A phenylalanine on a helix of the target, the archaeal 3-oxoacyl-ACP reductase FabG, stood out at the binding site, where several side chains of an 83-residue minibinder gathered around its ring. All structures and effects described here came from computation, and none was measured experimentally.

Target sequence: MCEMDLLGKTALITGATGGIGRAIVLLFAEEGGANVVINYNSAVDAANALVERVEGLGRKAIAIKADVTKKSEVDAMVQKAIEHFGRIDVLVNNAGLSKSMPILDLDEKTWDLVVDTSLKGTYLVTQAVAKHMVARKEGVIINMASVAGMVGETSTAPALHYNAAKQGIVAMTRTMANAFGPDIRVNAIAPGVIATGFHVKAGGSMEKVQQRSQDAVLKRPGTPEEVAHVALFLASPDSSYITGHTIVVDGGLGMP

Starting binder: MTLEEELEFMKENGASEEEIKAQAFKTANALFDMVQESPEEAKKLLEVILGVNLDEKDQADLEDFVQNQPDILIDLIIEYLRR

In silico complex, binder last:
């Protein structure tokens, strides 16, 4: 369906070294034909390995260290990406962290860490990249939200800050789409319960992921690749009439 | 006492459910920093909690799990402490 729709294009993915981010990088390179900017903050070895995998697919990649909460590092990353590839055609704001605390124990440092990484980071990276997209009147932005902010809370690990941030991304997506249209499309993906590679290796954690996914209609966790396919669709011309929307990818878990 | 020793002490001496839950949050939050600052220590502690062996190729997946799925991690620590 979206095969080679990104050929000759450059995609920047934040938080790209693990889980969903890594699956997006690999799918964009392999099936989409994209060259990739791999943002990471700390996992330098994983970032370098991912560059090698993308280059092994016949695409170009660079890995750039940047803390998405820091404007100067974001601006430098985007400048370096533009110097290297000439443009950024697709932005995936995927960087995020979660650190659970009961509401009454949630300190400001933990609130700031979680909210800044996903919500502020989405704003900072979009601001830096969109300057170039607006000037060229072309681009696609994909923001990683979550169903966690859209459904009721049932976790033993409360996520006041995470849920607030992820719902904030849904709101930002609408505002960005309105501001940057008609030339630039902006959408979000809200994943549900997704089983990453770690869960395959650690059976006890897979059991918990399977348990949490039993409220989903499909009765299983999703895969990072299932999310990545939605990202590729949103990046491709096949979704040209979709903007300002949040696509829920949760196996029916958070149905209204 | 190291975090591993705190967990073992709590298991050996019993704890209320409130104490178990508090320790699970403490342990998960410590692991959040440890996966970057002290990756070998984080790996060893997770091996104890999960009852599995992890190798170096698991590091990126381990970091992603600890820093993006704290709800599952906390549940697993609670189960470990209840054993």
């Amino acid at each position: 369906m979206c095969e080679m729709d990104l050929l000759g294009k450059t995609a920047l993915i934040t938080g790209a070294t693990g889980g969903i981010g890594r699956a997006i990088v690999l799918l964009f390179a392999e099936e989409g034909g994209a060259n990739v900017v791999i943002n990471y903050n700390s996992a330098v070895d994983a970032a370098n390995a991912l560059v090698e995998r993308v280059e092994g697919l016949g695409r170009k990649a660079i890995a750039i260290k940047a803390d998405v909460t820091k404007k100067s590092e974001v601006d430098a990353m985007v400048q370096k990406a533009i110097e290297h590839f000439g443009r950024i055609d697709v932005l995936v704001n995927n960087a995020g962290l979660s650190k659970s605390m009961p509401i009454l124990d949630l300190d400001e440092k933990t609130w700031d860490l979680v909210v800044d990484t996903s919500l502020k980071g989405t704003y900072l990276v979009t601001q830096a990249v969109a300057k170039h997209m607006v000037a060229r009147k072309e681009g696609v932005i994909i923001n990683m939200a979550s169903v966690a902010g859209m459904v009721g809370e049932t976790s033993t690990a409360p996520a006041l800050h995470y849920n607030a941030a992820k719902q904030g991304i849904v709101a930002m997506t609408r505002t960005m789409a309105n501001a940057f249209g008609p030339d630039i499309r902006v959408n979000a993906i809200a994943p549900g319960v997704i089983a990453t590679g770690f869960h395959v290796k650690a059976g006890g954690s897979m059991e918990k992921v399977q348990q949490r996914s039993q409220d989903a209609v499909l009765k299983r966790p999703g895969t990072p690749e299932e999310v990545a396919h939605v990202a590729l669709f949103l990046a491709s011309p096949d979704s040209s009439y979709i903007t300002g929307h949040t696509i829920v990818v949760d196996g029916g878990l958070g149905m209204p | 006492m190291t975090l591993e020793e705190e967990l073992e002490f709590m298991k050996e001496n019993g704890a209320s459910e409130e104490e178990i839950k508090a320790q699970a949050f403490k342990t998960a939050n410590a692991l959040f920093d440890m996966v970057q600052e002290s990756p070998e220590e984080a790996k060893k502690l997770l091996e104890v909690i999960l009852g599995v062996n992890l190798d170096e190729k698991d590091q990126a997946d381990l970091e992603d799990f600890v820093q993006n799925q704290p709800d599952i991690l906390i549940d697993l620590i609670i189960e470990y402490l209840r054993r």

That residue, Phe198, lay near the target's Lys201, Lys208 and Arg212, while another part of the site was formed by the loop from Leu97 to Pro102. Each trial altered the parent sequence, meaning the best design up to that point.

## Trial 1: Q36F

Q36F was predicted to leave binding essentially unchanged. In binder helix 2, Gln36 had hydrogen-bonded to the target's Ser42. Phenylalanine only rested against that serine, suggesting that the bond was dispensable. The starting design remained the parent.

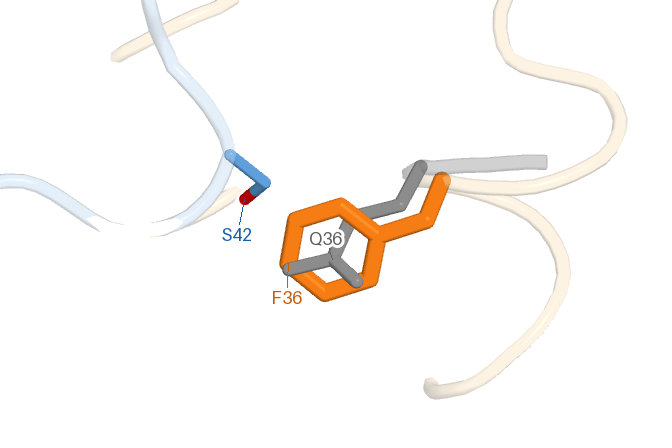
Q36F beside Ser42, with the old side chain in gray, the new in orange and target residues in blue. Throughout, dashed lines are the polar contacts of just the one model drawn; only those that persist from model to model count as bonds in the text.

## Trial 2: K21L

The modeled complex suggested that K21L greatly loosened binding, and no reliable pose emerged. Lys21, in helix 2, had no lasting contact with the target, so the contacts did not explain this result. The change was dropped.

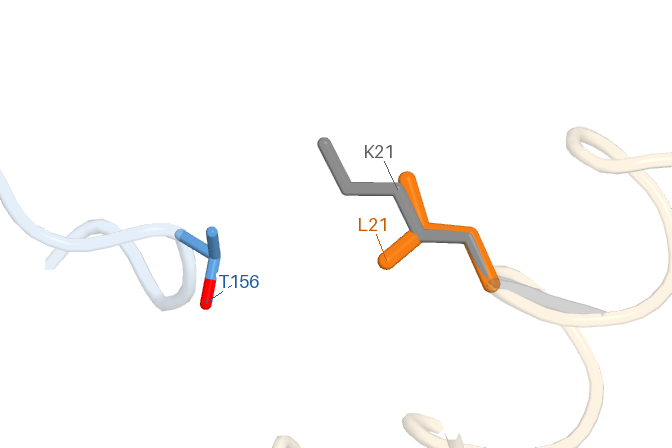
K21L near Thr156, overlaid on the parent's pose.

## Trial 3: D71E

The D71E change spared predicted affinity but was not adopted. The longer acid in helix 5 kept the salt bridge to the target's Arg212 and leaned on Ala157, although the binder's Asp75 lost its hydrogen bond to Thr156. Either acid apparently suited the arginine.

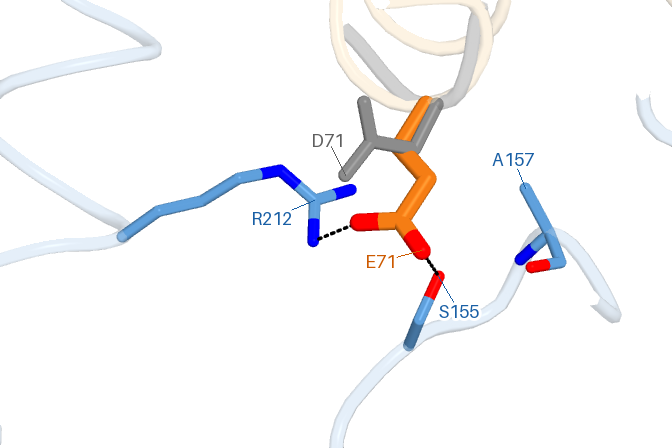
D71E with Ser155, Ala157 and Arg212.

## Trial 4: Q69H

The computed affinity of Q69H came out about even with the parent sequence, which was retained. Gln69, in a binder loop, had hydrogen-bonded to the target's His199 and the Ile194 backbone. Histidine kept only the packing against His199, which seemed sufficient.

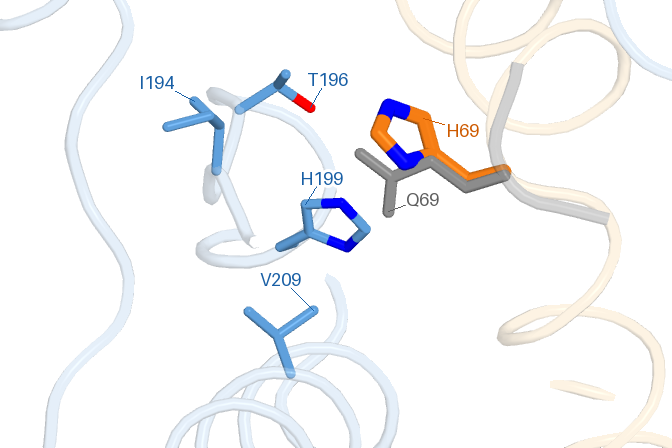
Q69H among Ile194, Thr196, His199 and Val209.

## Trial 5: Q36L

Q36L left predicted binding much as it was and was set aside. Leucine gave up the hydrogen bond and merely grazed the target's Ser42, further evidence that this position contributed little.

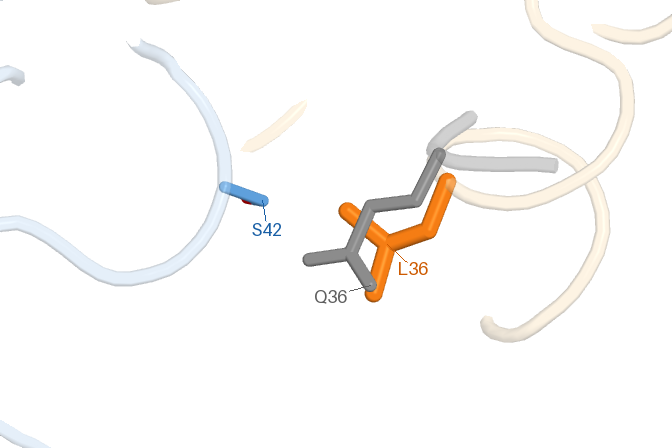
Q36L beside Ser42.

## Trial 6: D61K and D64H

In the model, D61K with D64H loosened binding severely, leaving the binder's placement uncertain. In helix 4, Asp61 had paired with the target's Arg22 and touched Gly197 and Phe198, while Asp64 lay against Gly18. A lysine facing Arg22 would plausibly be repelled, but neither change was tested alone. Both were discarded.

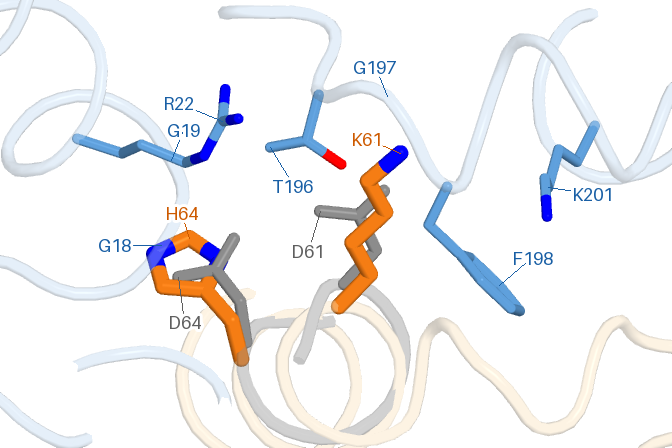
D61K and D64H near Gly18, Arg22, Gly197 and Phe198.

## Trial 7: Q67I and D71M

Q67I with D71M compromised predicted affinity and was not kept. Isoleucine in helix 4 preserved the glutamine's packing on the target's Leu97 and its backbone hydrogen bond to Ser98. Methionine touched Ala157 but surrendered the Arg212 salt bridge. Since glutamate had been tolerated, the missing charge was a likely cause, though hydrogen bonds from the binder's Gln36 and Gln69 also disappeared.

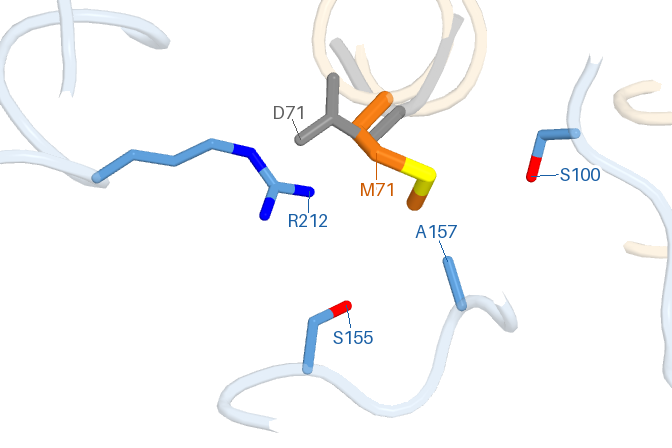
D71M with Ser100, Ser155, Ala157 and Arg212.

## Trial 8: F32Y and F65L

The variant carrying F32Y and F65L came out far behind in computed affinity, could not be placed with confidence, and was abandoned. Phe32 in helix 2 had nestled against the target's Leu97, Lys99 and Leu113, and Phe65 in helix 4 against Phe198 and His199. Either the added hydroxyl or the lost ring could have disturbed this packing.

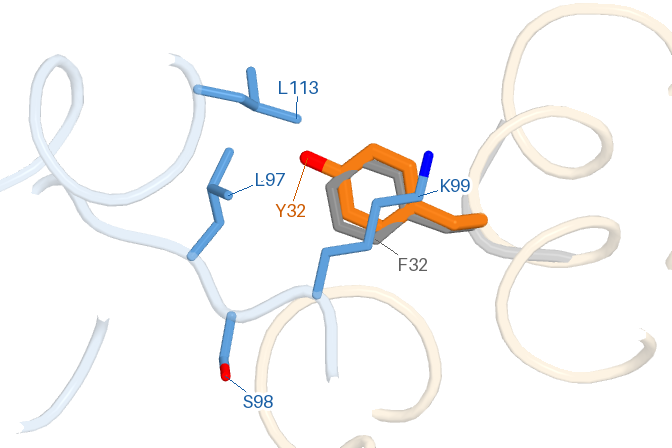
F32Y among Leu97, Ser98, Lys99 and Leu113.

## Trial 9: Q36E and P70D

Q36E with P70D was predicted to strengthen binding, and the variant became the parent sequence. Glu36 reproduced the glutamine's contacts with the target's Ser42. At the start of helix 5, Pro70 had simply rested on Ser98 and Ser100, whereas aspartate hydrogen-bonded to both and to the Ser100 backbone. A carboxylate is a good acceptor for such donors, making Asp70 the likelier contributor, although it was not tested alone.

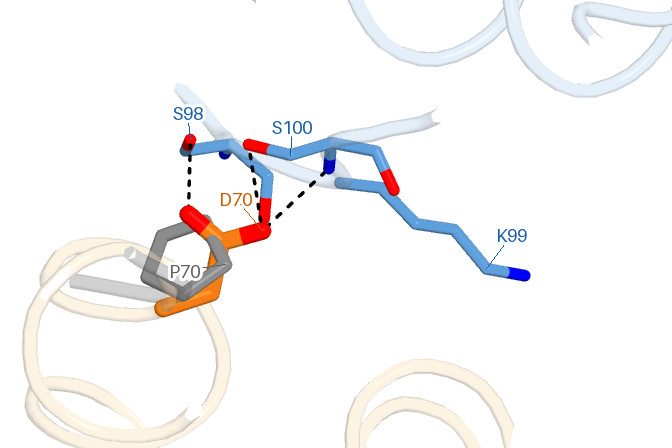
P70D with Ser98, Lys99 and Ser100.

## Trial 10: F25L

The modeled complex indicated that F25L did not appreciably change binding, so Phe25 stayed. Leucine in helix 2 still reached the target's Ser100 and Pro102 but lost Met101 and Ala157. A smaller hydrophobic group appeared adequate here.

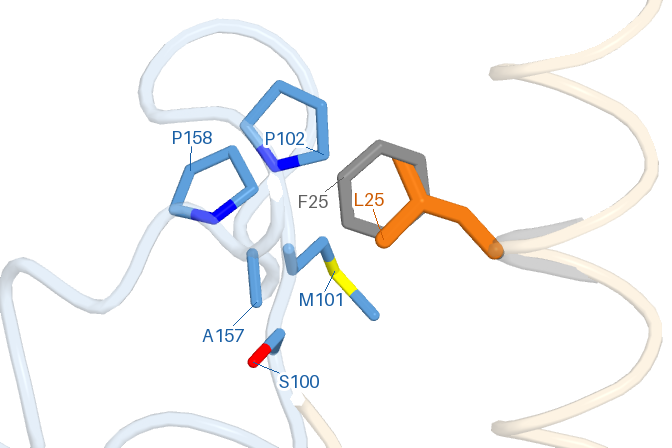
F25L facing Ser100, Met101, Pro102, Ala157 and Pro158.

## Trial 11: F32Y and F65Y

F32Y with F65Y lowered predicted affinity and was rejected. Both tyrosines kept the phenylalanines' contacts, and Tyr65 added a hydrogen bond to the target's Ser205, so the contacts offered no clear explanation. Burying a hydroxyl may have been costly. The penalty was milder than with F32Y and F65L, suggesting that a ring at position 65 mattered.

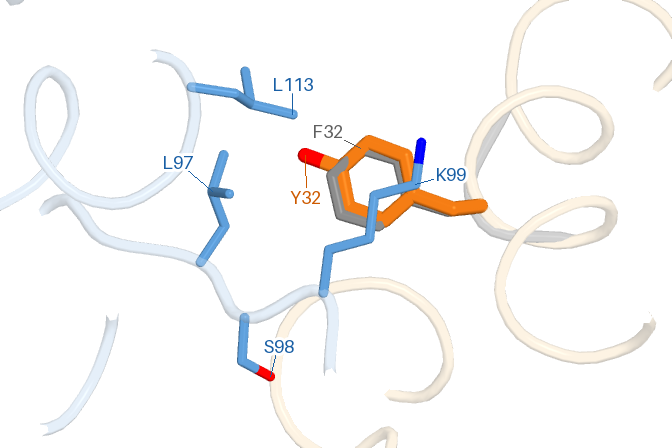
F32Y among Leu97, Ser98, Lys99 and Leu113.

## Trial 12: K57F

The computed affinity of K57F came out ahead, and this variant became the parent sequence. Lys57, in the loop before helix 4, had made no persistent contact. Phenylalanine settled against the target's Phe198 and Lys201, probably covering nonpolar surface while removing a positive charge near that lysine. The gain came despite lost hydrogen bonds from the binder's Asn29 and Glu36.

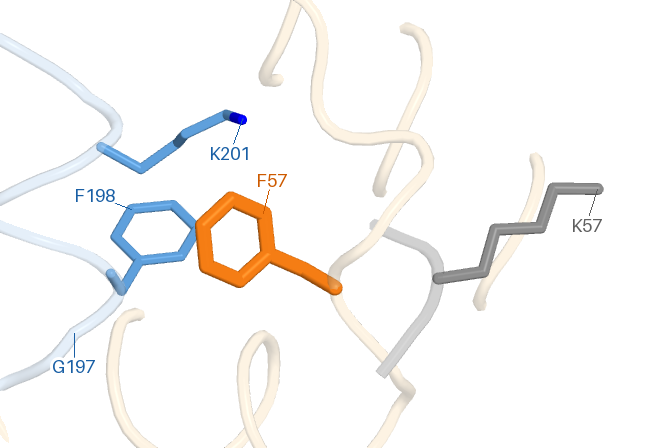
K57F with Gly197, Phe198 and Lys201.

## Trial 13: Q59R

Q59R was predicted to weaken binding drastically, with no dependable pose, and was discarded. Gln59 in helix 4 had rested on the target's Ala43. Arginine may have been too bulky or unfavorably charged, but this modest contact did not explain so large an effect.

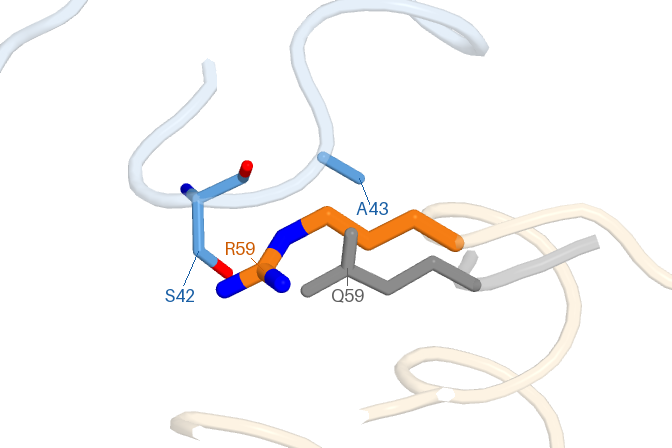
Q59R near Ser42 and Ala43, overlaid on the parent's pose.

## Trial 14: E56P and D75L

The model suggested that E56P with D75L loosened binding, and neither was retained. The loop residue Glu56 had only brushed the target's Lys201, and proline lost that contact. In helix 5, Asp75 had hydrogen-bonded to Thr156, touched Lys208 and formed a salt bridge with Arg212. Leucine merely lay against Thr156, probably a poor exchange in such basic surroundings, though proline could also have constrained the loop.

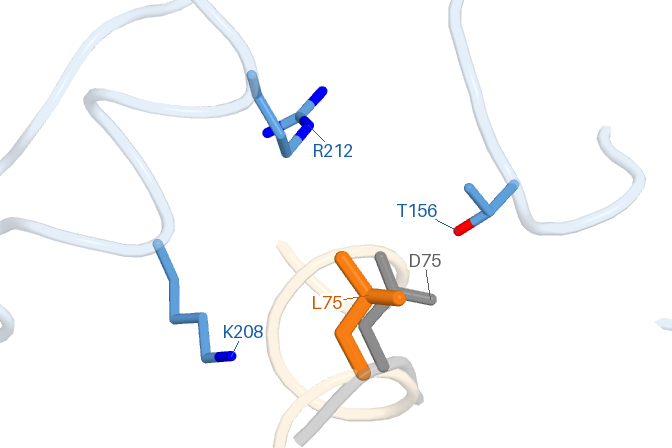
D75L with Thr156, Lys208 and Arg212.

## Trial 15: N29D and A60R

N29D with A60R sharply compromised predicted affinity and was dropped. In helix 2, Asp29 added a salt bridge to the asparagine's contact with the target's Lys99. In helix 4, Arg60 kept the alanine's contact with Thr17 and reached Ala46. However, the binder's Gln59, Glu63 and Gln69 lost interactions with Ala43, Ser42 and His199, respectively. The arginine may have displaced its helix, but the changes were not separated.

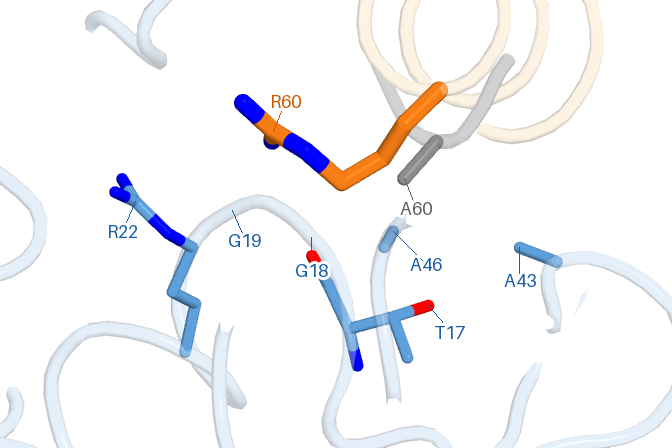
A60R near Thr17, Gly18, Arg22, Ala43 and Ala46.

## Trial 16: D75Q

In computed affinity, D75Q fell far behind the parent sequence, gave no credible pose, and was not kept. Glutamine can form hydrogen bonds but cannot replace the salt bridge to the target's Arg212. Together with the leucine variant, this pointed to a need for negative charge.

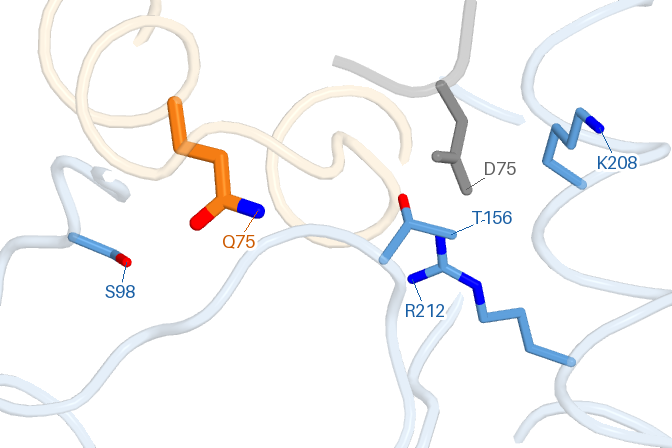
D75Q near Thr156, Lys208 and Arg212, overlaid on the parent's pose.

## Trial 17: F65D

F65D was predicted to weaken binding greatly and was rejected, its pose unresolved. The binder's ring had fitted against the target's Phe198, His199 and Ser205. Aspartate presumably left a gap and placed a charge in largely nonpolar surroundings.

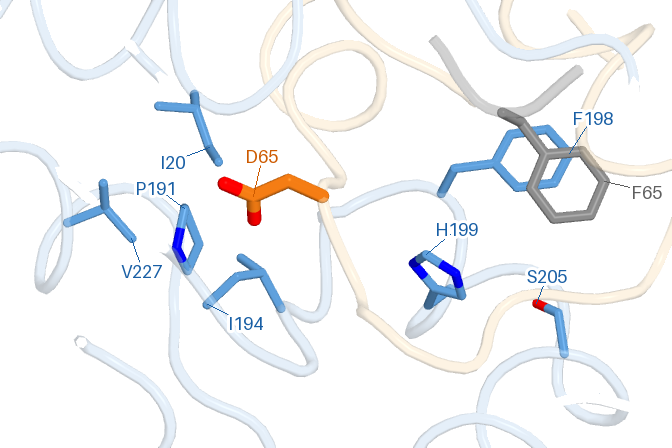
F65D near Ile194, Phe198, His199 and Ser205, overlaid on the parent's pose.

## Trial 18: D33N and D70T

The modeled complex showed D33N with D70T loosening binding markedly, and both were discarded. Position 33, in helix 2, only skimmed the target's Lys99 with either side chain. Thr70 still hydrogen-bonded to Ser98 and Ser100 but lost the bond to the Ser100 backbone, while the binder's Leu54 and Leu76 left Phe198 and Lys208, respectively. The missing backbone bond or the removal of negative charge near Lys99 could have been responsible.

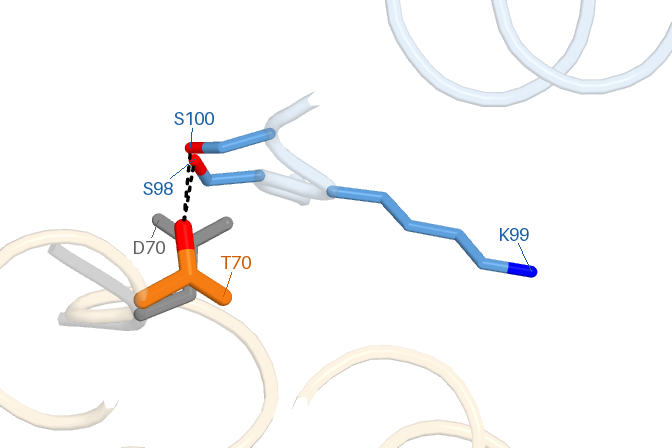
D70T with Ser98, Lys99 and Ser100.

## The resulting design

The best design came from trial 12 and carried Q36E, K57F and P70D. It was predicted to bind far better than the starting binder, with a confidently modeled interface.

Final sequence: MTLEEELEFMKENGASEEEIKAQAFKTANALFDMVEESPEEAKKLLEVILGVNLDEFDQADLEDFVQNQDDILIDLIIEYLRR

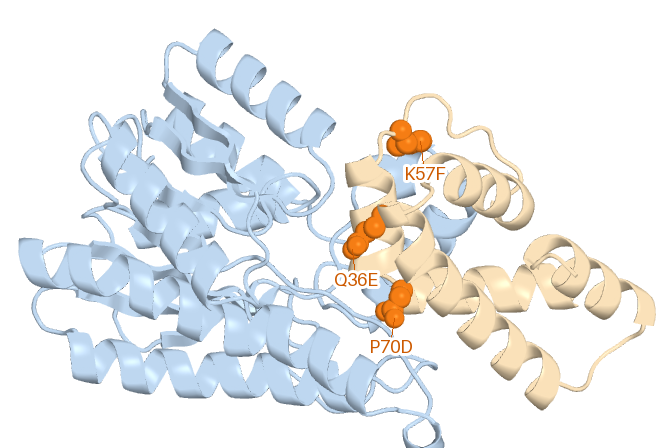
The final complex, with the target in pale blue, the binder in pale orange and side chains differing from the start as orange spheres.

The predictions favored a hydrophobic cluster around the target's Phe198, comprising the binder's Leu50, Leu54, Phe57 and Phe65, with Phe32 covering Leu97 and Leu113. They also favored acids at binder positions 71 and 75, facing Arg212, and, on evidence from paired changes, aspartates at 61, facing Arg22, and at 70, facing Ser98 and Ser100. Position 36 tolerated varied side chains, while 25 accepted leucine and 69 histidine.

The models argued against neutralizing those acids, placing positive residues at binder positions 59 to 61, replacing Lys21 with leucine, or exchanging Phe32 and Phe65 for smaller or more polar residues, although several of these changes were tested only in pairs.